# Fitting a helical minibinder to protein Vein

How can a few helices grip a surface where greasy and charged side chains lie side by side? This site on protein Vein, from Entelegynae spiders, mixes aromatic and aliphatic groups with glutamates and exposed backbone. A binder has to cover the nonpolar parts while compensating the polar groups for any water they lose.

Target sequence: MSERELPWAAKAPSVKGLNDDVRVDTHSKLKLKCRISGNPPPRVIWFKNGLRLKADGRIKLRSKRRYSHLVIQRVSLEDAGHYKCIAKNILGNATAFANVITTTATTESPFWHLRKDPCPEKNFCLNGGVCIYFKVVKEYACECADGYGGQRCETKVISTLSIDFQD

Starting binder, 84 residues: SPSRKMVLLFFQSTVRFLKKMKARGDNQEAKKVMWQIISILSQFPQFKELVREMFNILFNVPEDEKIQAFINLFERYVEYYANN

Predicted complex (target, then binder):
């Protein structure tokens, strides 16, 4: 009597192949692969940050009997996140995940900030302050001229020691 | 390498964002943006500890407490950069 003589034996899903952390440059290709076993062959569902992923023109999902791929040809910052594949059959499920961290190309602005005028309205930044928009958090800020502070550069900052700069 | 002034403005802006997300109860948008911030900050060695703390919140803090935990975290860094 051999356990190996049951070729049609049902088996709960197993998933391998996702690593804990994945680092990928922006504009580069991301490929996540879940290797799947189980009988009946498991169905695979992908999630990002707890929401089910759907294929679109940028995100390709392909599932086969033994594996499932998630492919993004040109990664962007918003592709960072917690990705999970879940393989399911009648006997149970198995899960694997990867944390995707995107790296920004050196030519892109740090913190994804932009100079913006008007911002969000004329004269939002006072006393010669420069308005900045942080795209990732969708927030405005003022980079104030020397001697000014406050959220809109409304406050004159008086130092007890003058910094002497040549004009 | 980003200037100290730009870092302060970014962290202050992040706190404002998180407070808006808390008021709206939008935990998914907050989490999405925190992952993007992790990606940005991971480029700079000086933020290694901040990134580690952000991971701790994402994985170990209950979902309904995460936004406040991120607010507390970034407010601490705002204070640090404002005073040093």
């Amino acid at each position: 009597m051999s356990e190996r003589e049951l070729p049609w034996a049902a088996k709960a899903p197993s998933v391998k192949g996702l690593n804990d952390d994945v680092r990928v440059d922006t504009h580069s290709k991301l490929k996540l692969k879940c290797r799947i076993s189980g009988n009946p062959p498991p169905r695979v569902i992908w999630f990002k940050n707890g929401l089910r992923l759907k294929a679109d023109g940028r995100i390709k999902l392909r599932s086969k009997r033994r594996y499932s791929h998630l492919v993004i040809q040109r990664v962007s910052l918003e592709d960072a996140g917690h990705y999970k594949c879940i393989a399911k059959n009648i006997l149970g499920n198995a899960t694997a995940f990867a944390n995707v961290i995107t790296t920004t190309a050196t030519t892109e602005s740090p913190f994804w900030h932009l100079r913006k005028d008007p911002c969000p309205e004329k004269n939002f930044c006072l006393n010669g302050g420069v308005c900045i928009y942080f795209k990732v958090v969708k927030e405005y800020a003022c980079e104030c001229a020397d001697g000014y502070g406050g959220q809109r550069c409304e406050t004159k900052v008086i130092s007890t020691l003058s910094i002497d700069f040549q004009d | 390498s980003p200037s100290r002034k730009m870092v302060l403005l970014f962290f202050q802006s992040t706190v404002r964002f998180l407070k808006k997300m808390k008021a709206r109860g939008d935990n998914q948008e907050a989490k999405k943006v925190m992952w993007q911030i992790i990606s940005i900050l991971s480029q700079f060695p000086q933020f290694k500890e901040l990134v580690r703390e952000m991971f701790n919140i994402l994985f170990n803090v209950p979902e309904d407490e995460k936004i406040q935990a991120f607010i507390n975290l970034f407010e601490r860094y705002v204070e640090y950069y404002a005073n040093n």

Every structure and every change in binding here comes from computation, not experiment. Each candidate is made from, and compared with, the best design so far, called the parent sequence.

## Candidate 1: V to I at position 7, W to Y at position 35

Due to these edits, the predicted interaction is undermined. Binder W35, in helix 2, lies against target A80, G81, H82 and N99, whereas Y35 finds no lasting partner. In helix 1, I7 adds only a graze of target W112. Losing the broad indole surface is a plausible cause, but this pair cannot separate the edits. Neither is kept.

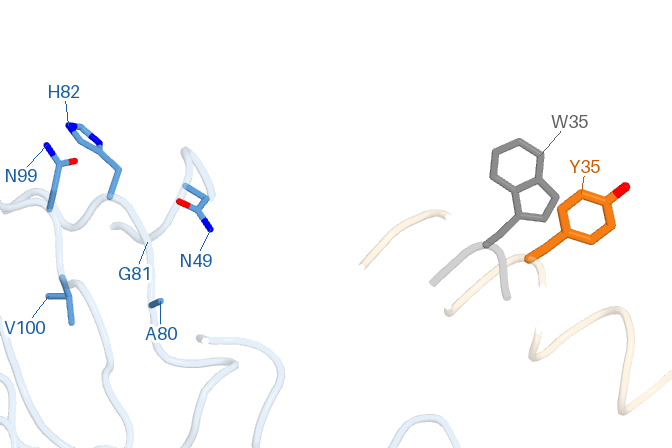
W to Y at position 35 near target N49, A80, G81, H82 and N99, with the old side chain gray, the new one orange and target residues blue. Here and below, any dashes link polar atoms that lie close in one sampled model; the discussion ignores those that don't recur across predictions.

## Candidate 2: S to A at position 13

Under this edit, the interface is predicted to become stronger. Serine and alanine at this helix 1 position both touch target F134 and E139, and binder L41 now reaches target F111. Alanine favors helices and has no hydroxyl to desolvate beside an aromatic ring, which may explain the gain. This candidate becomes the parent sequence.

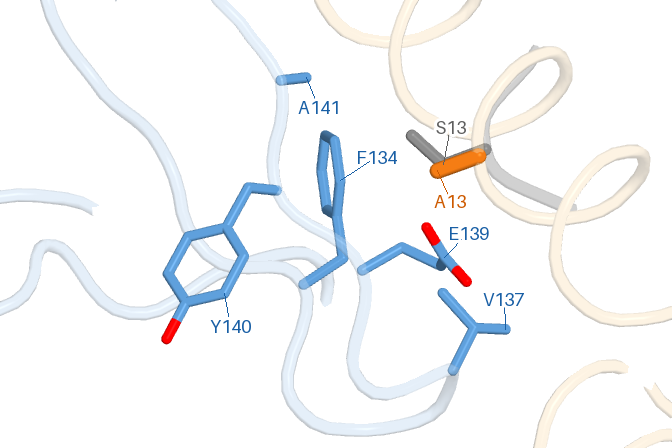
S to A at position 13, with target F134, V137 and E139.

## Candidate 3: K to N at position 20, S to Y at position 39

These edits yield a looser predicted binder. In helix 1, K20's salt bridge to target E139 becomes a hydrogen bond from N20. In helix 2, S39 hydrogen-bonds to target T102, backbone included, while the bulkier Y39 rests on target R23, I101 and T103 instead. The pose shifts, and binder W35 loses target N49 and H82. Either edit could be responsible, and both are dropped.

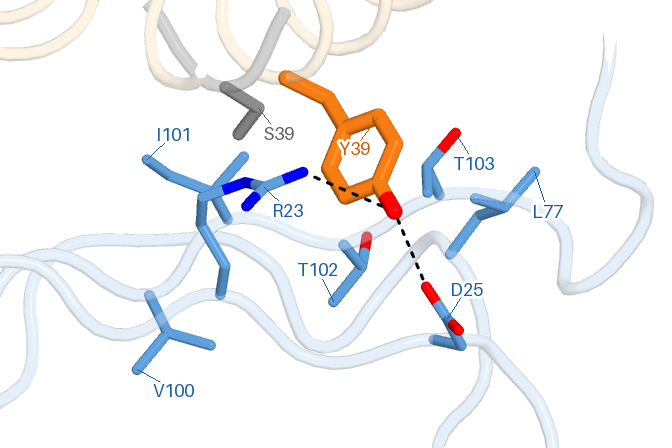
S to Y at position 39, with target R23, I101, T102 and T103.

## Candidate 4: F to Y at position 10

The model estimates that this edit leaves binding about the same. In helix 1, F10 nestles among target F111, F134 and V136. Y10 retains the aromatic partners, which may be enough, although it and binder I37 both lose target V136. The parent sequence stands.

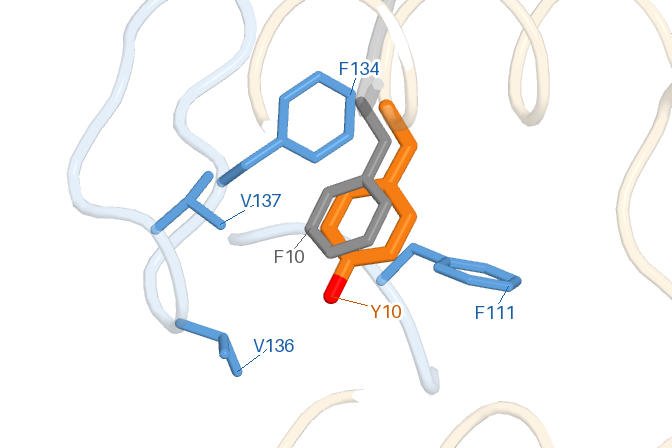
F to Y at position 10, with target F111, F134 and V136.

## Candidate 5: R to N at position 16

If this edit is applied, binding is expected to stay flat. From helix 1, R16 forms a salt bridge with target E139, hydrogen-bonds to the Y140 backbone and touches Q151. The shorter N16 only brushes E139. Perhaps the lost bonds do little more than repay the cost of displacing water. R16 stays.

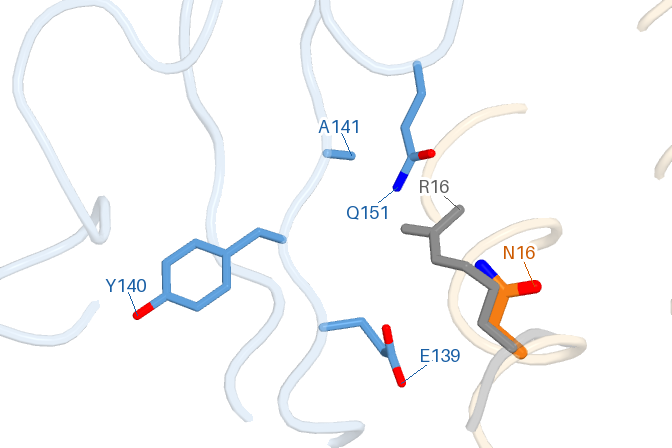
R to N at position 16, with target E139, Y140 and Q151.

## Candidate 6: F to I at position 55

Due to this edit, the modelled interaction is weakened. F55, in helix 3, just grazes target I101, and I55 has no persistent contact. So small a loss hardly explains the result; the ring may also support the binder's own fold. F55 is retained.

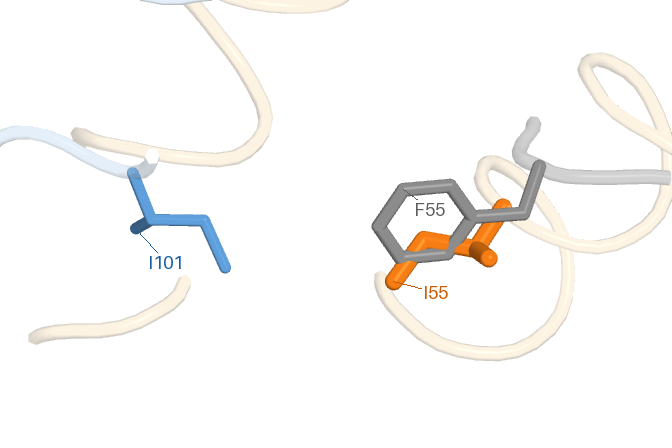
F to I at position 55, with target I101.

## Candidate 7: E to R at position 49

Under this edit, the predicted interface becomes neither stronger nor weaker. Neither side chain engages the target from this helix 3 position, which is probably why reversing the charge matters so little. The edit is not carried forward.

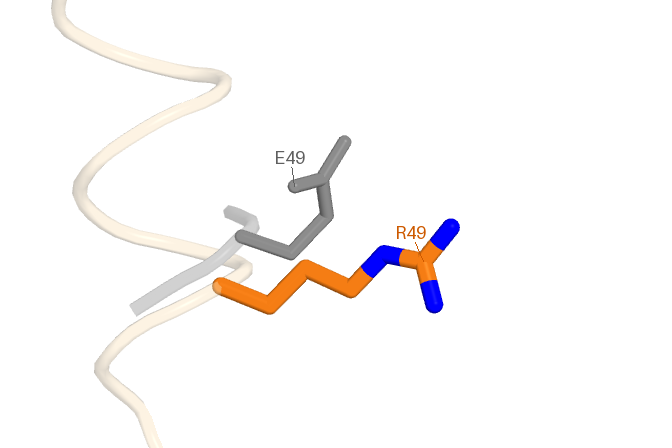
E to R at position 49, with no target residue near enough to draw.

## Candidate 8: W to Y at position 35

This edit, now applied alone, yields a looser predicted binder. In the parent sequence, W35 hydrogen-bonds to target N49 and covers A80, G81, H82 and N99. Y35 holds none of these, and its helix 2 neighbors Q28, Q36 and I40 lose target L51, E78 and L77, respectively.

This edit is therefore sufficient for a predicted loss. Tryptophan's fused rings and NH donor seem to seat the helix in a way tyrosine cannot, and W35 stays.

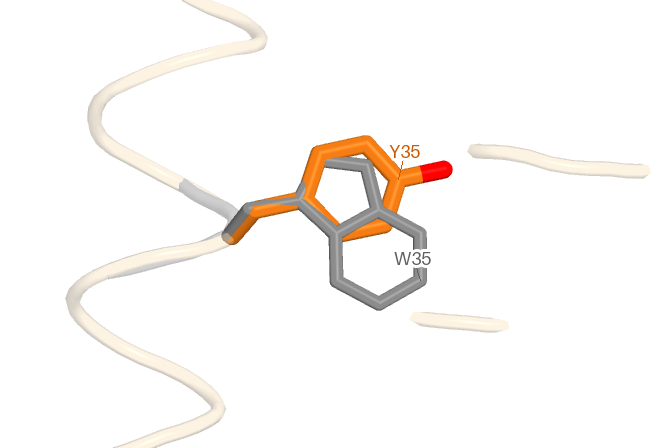
W to Y at position 35, with the old binder laid onto the new pose and no target residue near enough to draw.

## Candidate 9: Q to E at position 36

The model estimates that this edit diminishes binding. Both side chains reach from helix 2 to target L77, E78 and V136, so charge is a likelier cause than shape. Glutamate puts a carboxylate beside the target's own acid and against nonpolar groups that cannot solvate it. The edit is discarded.

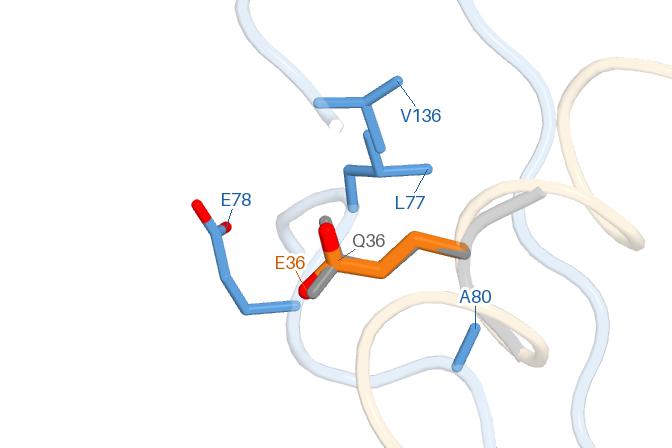
Q to E at position 36, with target L77, E78 and V136.

## Candidate 10: M to I at position 6, V to T at position 7

If these helix 1 edits are applied, predicted binding stays level. The flexible M6 spans target W112, I132 and F134, while the branched I6 keeps only F134. Position 7 stays clear of the target either way. Binder F10 and I40 gain target W112 as F10 and L41 lose target F111, so gains may offset losses. Neither edit is kept.

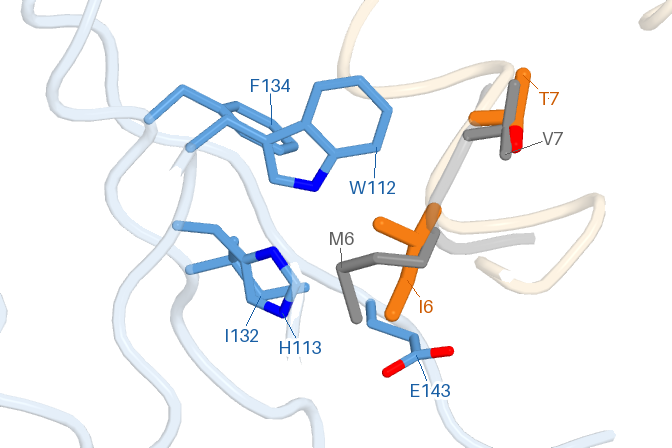
M to I at position 6 and V to T at position 7, with target W112, I132 and F134.

## Candidate 11: K to M at position 5, S to H at position 42

With these edits, the predicted interaction is undisturbed. In helix 1, K5 lies along target E143 and hydrogen-bonds to the C144 backbone; M5, which cannot donate that bond, merely skims E143. In helix 2, S42 brushes target R23 and I101, whereas H42 settles on I101 and hydrogen-bonds to T103. The effects may cancel, or both may be small. The parent sequence is unchanged.

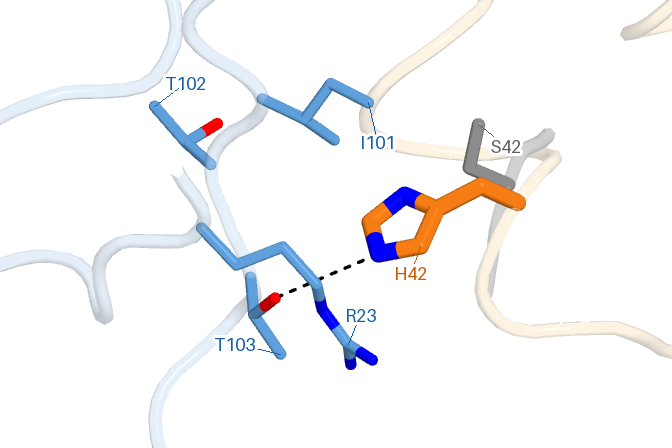
S to H at position 42, with target R23, I101 and T103.

## Candidate 12: F to Y at position 17

Under this edit, the interface is expected to weaken. Either ring rests on target V137 from helix 1, though distant binder F59 loses target N99. The local contacts offer no clear explanation. The hydroxyl may be costly to bury here, although it is tolerated at position 10. F17 stays.

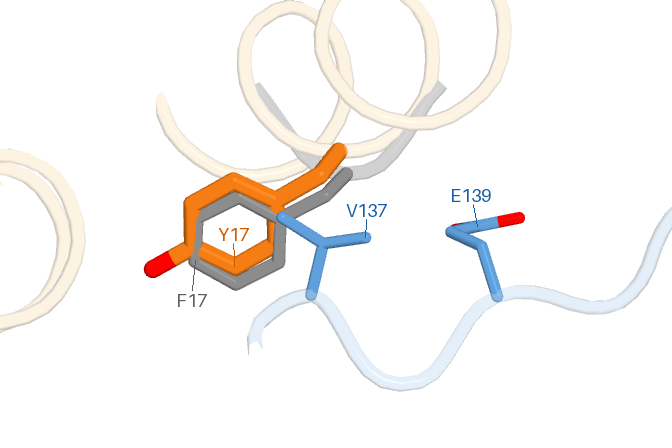
F to Y at position 17, with target V137 and E139.

## Candidate 13: Q to T at position 36

This edit yields a binder predicted to match the parent sequence. The shorter T36 keeps target L77 and V136 but no longer reaches E78. Alongside the glutamate result, this suggests that avoiding negative charge here matters more than touching E78. Q36 is retained.

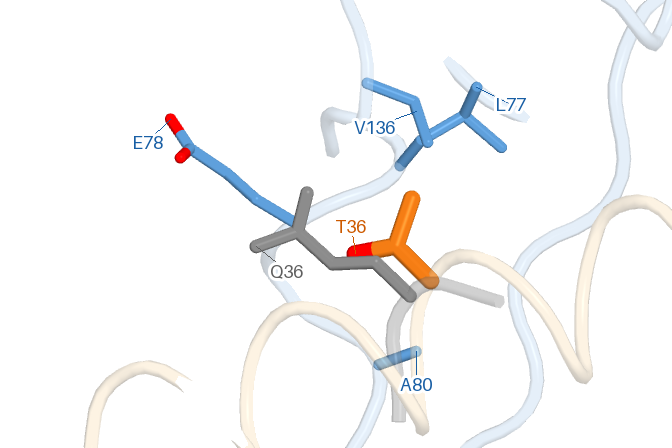
Q to T at position 36, with target L77, E78 and V136.

## Candidate 14: P to E at position 2

The model estimates that this edit makes little difference to binding. P2, in the N-terminal loop, touches target F111. E2 instead sits near the like-charged target E143, and binder K5 loses its hold on target E143 and C144. A mobile, wet chain end may soften the repulsion. The edit is not kept.

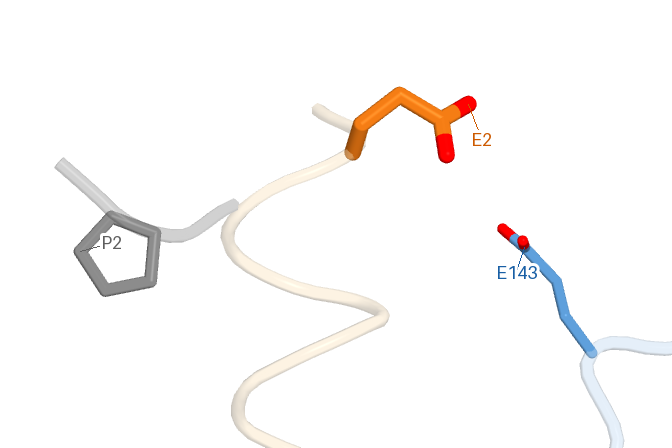
P to E at position 2, with target E143 and the old binder laid onto the new pose.

## Candidate 15: K to S at position 32, R to K at position 76

If these edits are applied, predicted binding goes up. In helix 2, K32 and S32 alike make only glancing contact with target N49 and E78. Position 76, in helix 4, stays off the target with either side chain. The contacts do not explain the gain, and neither edit can be credited alone. Both are carried forward.

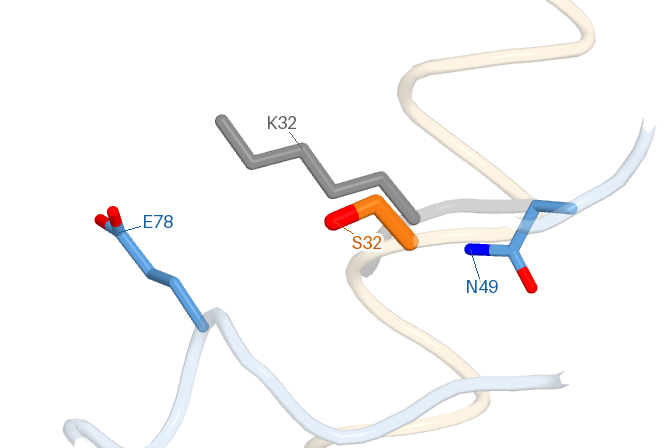
K to S at position 32, with target N49 and E78.

## The final design

Candidate 15 is the best overall, combining S to A at position 13, K to S at position 32 and R to K at position 76. It is predicted to bind far better than the starting binder, with a confidently modelled interface.

Final sequence: SPSRKMVLLFFQATVRFLKKMKARGDNQEAKSVMWQIISILSQFPQFKELVREMFNILFNVPEDEKIQAFINLFEKYVEYYANN

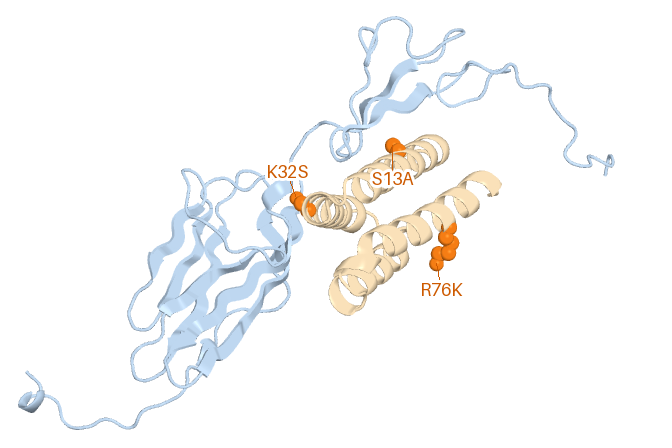
The whole final complex, with the target pale blue, the binder pale orange and side chains that differ from the start as orange spheres.

## What this target wants

The predictions favor nonpolar coverage of target F111, F134, V136 and V137. Binder M6, L9, F10, A13 and F17 supply it from helix 1, joined by V33, I37, I40 and L41 from helix 2. Alanine is preferred to serine at position 13, and phenylalanine to tyrosine at position 17.

On the neighboring target surface, around H82, N99 and I101, they favor tryptophan at binder position 35 and phenylalanine at 55. Position 36 suits a neutral side chain such as glutamine or threonine. Binder K20 and S39 are worth preserving for their bonds to target E139 and T102, and S32 and K76 are favored together, though none of these is tested alone.

The edits to avoid are tyrosine at 17 or 35, glutamate at 36, isoleucine at 55, and asparagine at 20 combined with tyrosine at 39. Binder positions 2, 10, 16 and 49 accept the replacements tried with little predicted change, so even a salt bridge like that of R16 may be dispensable.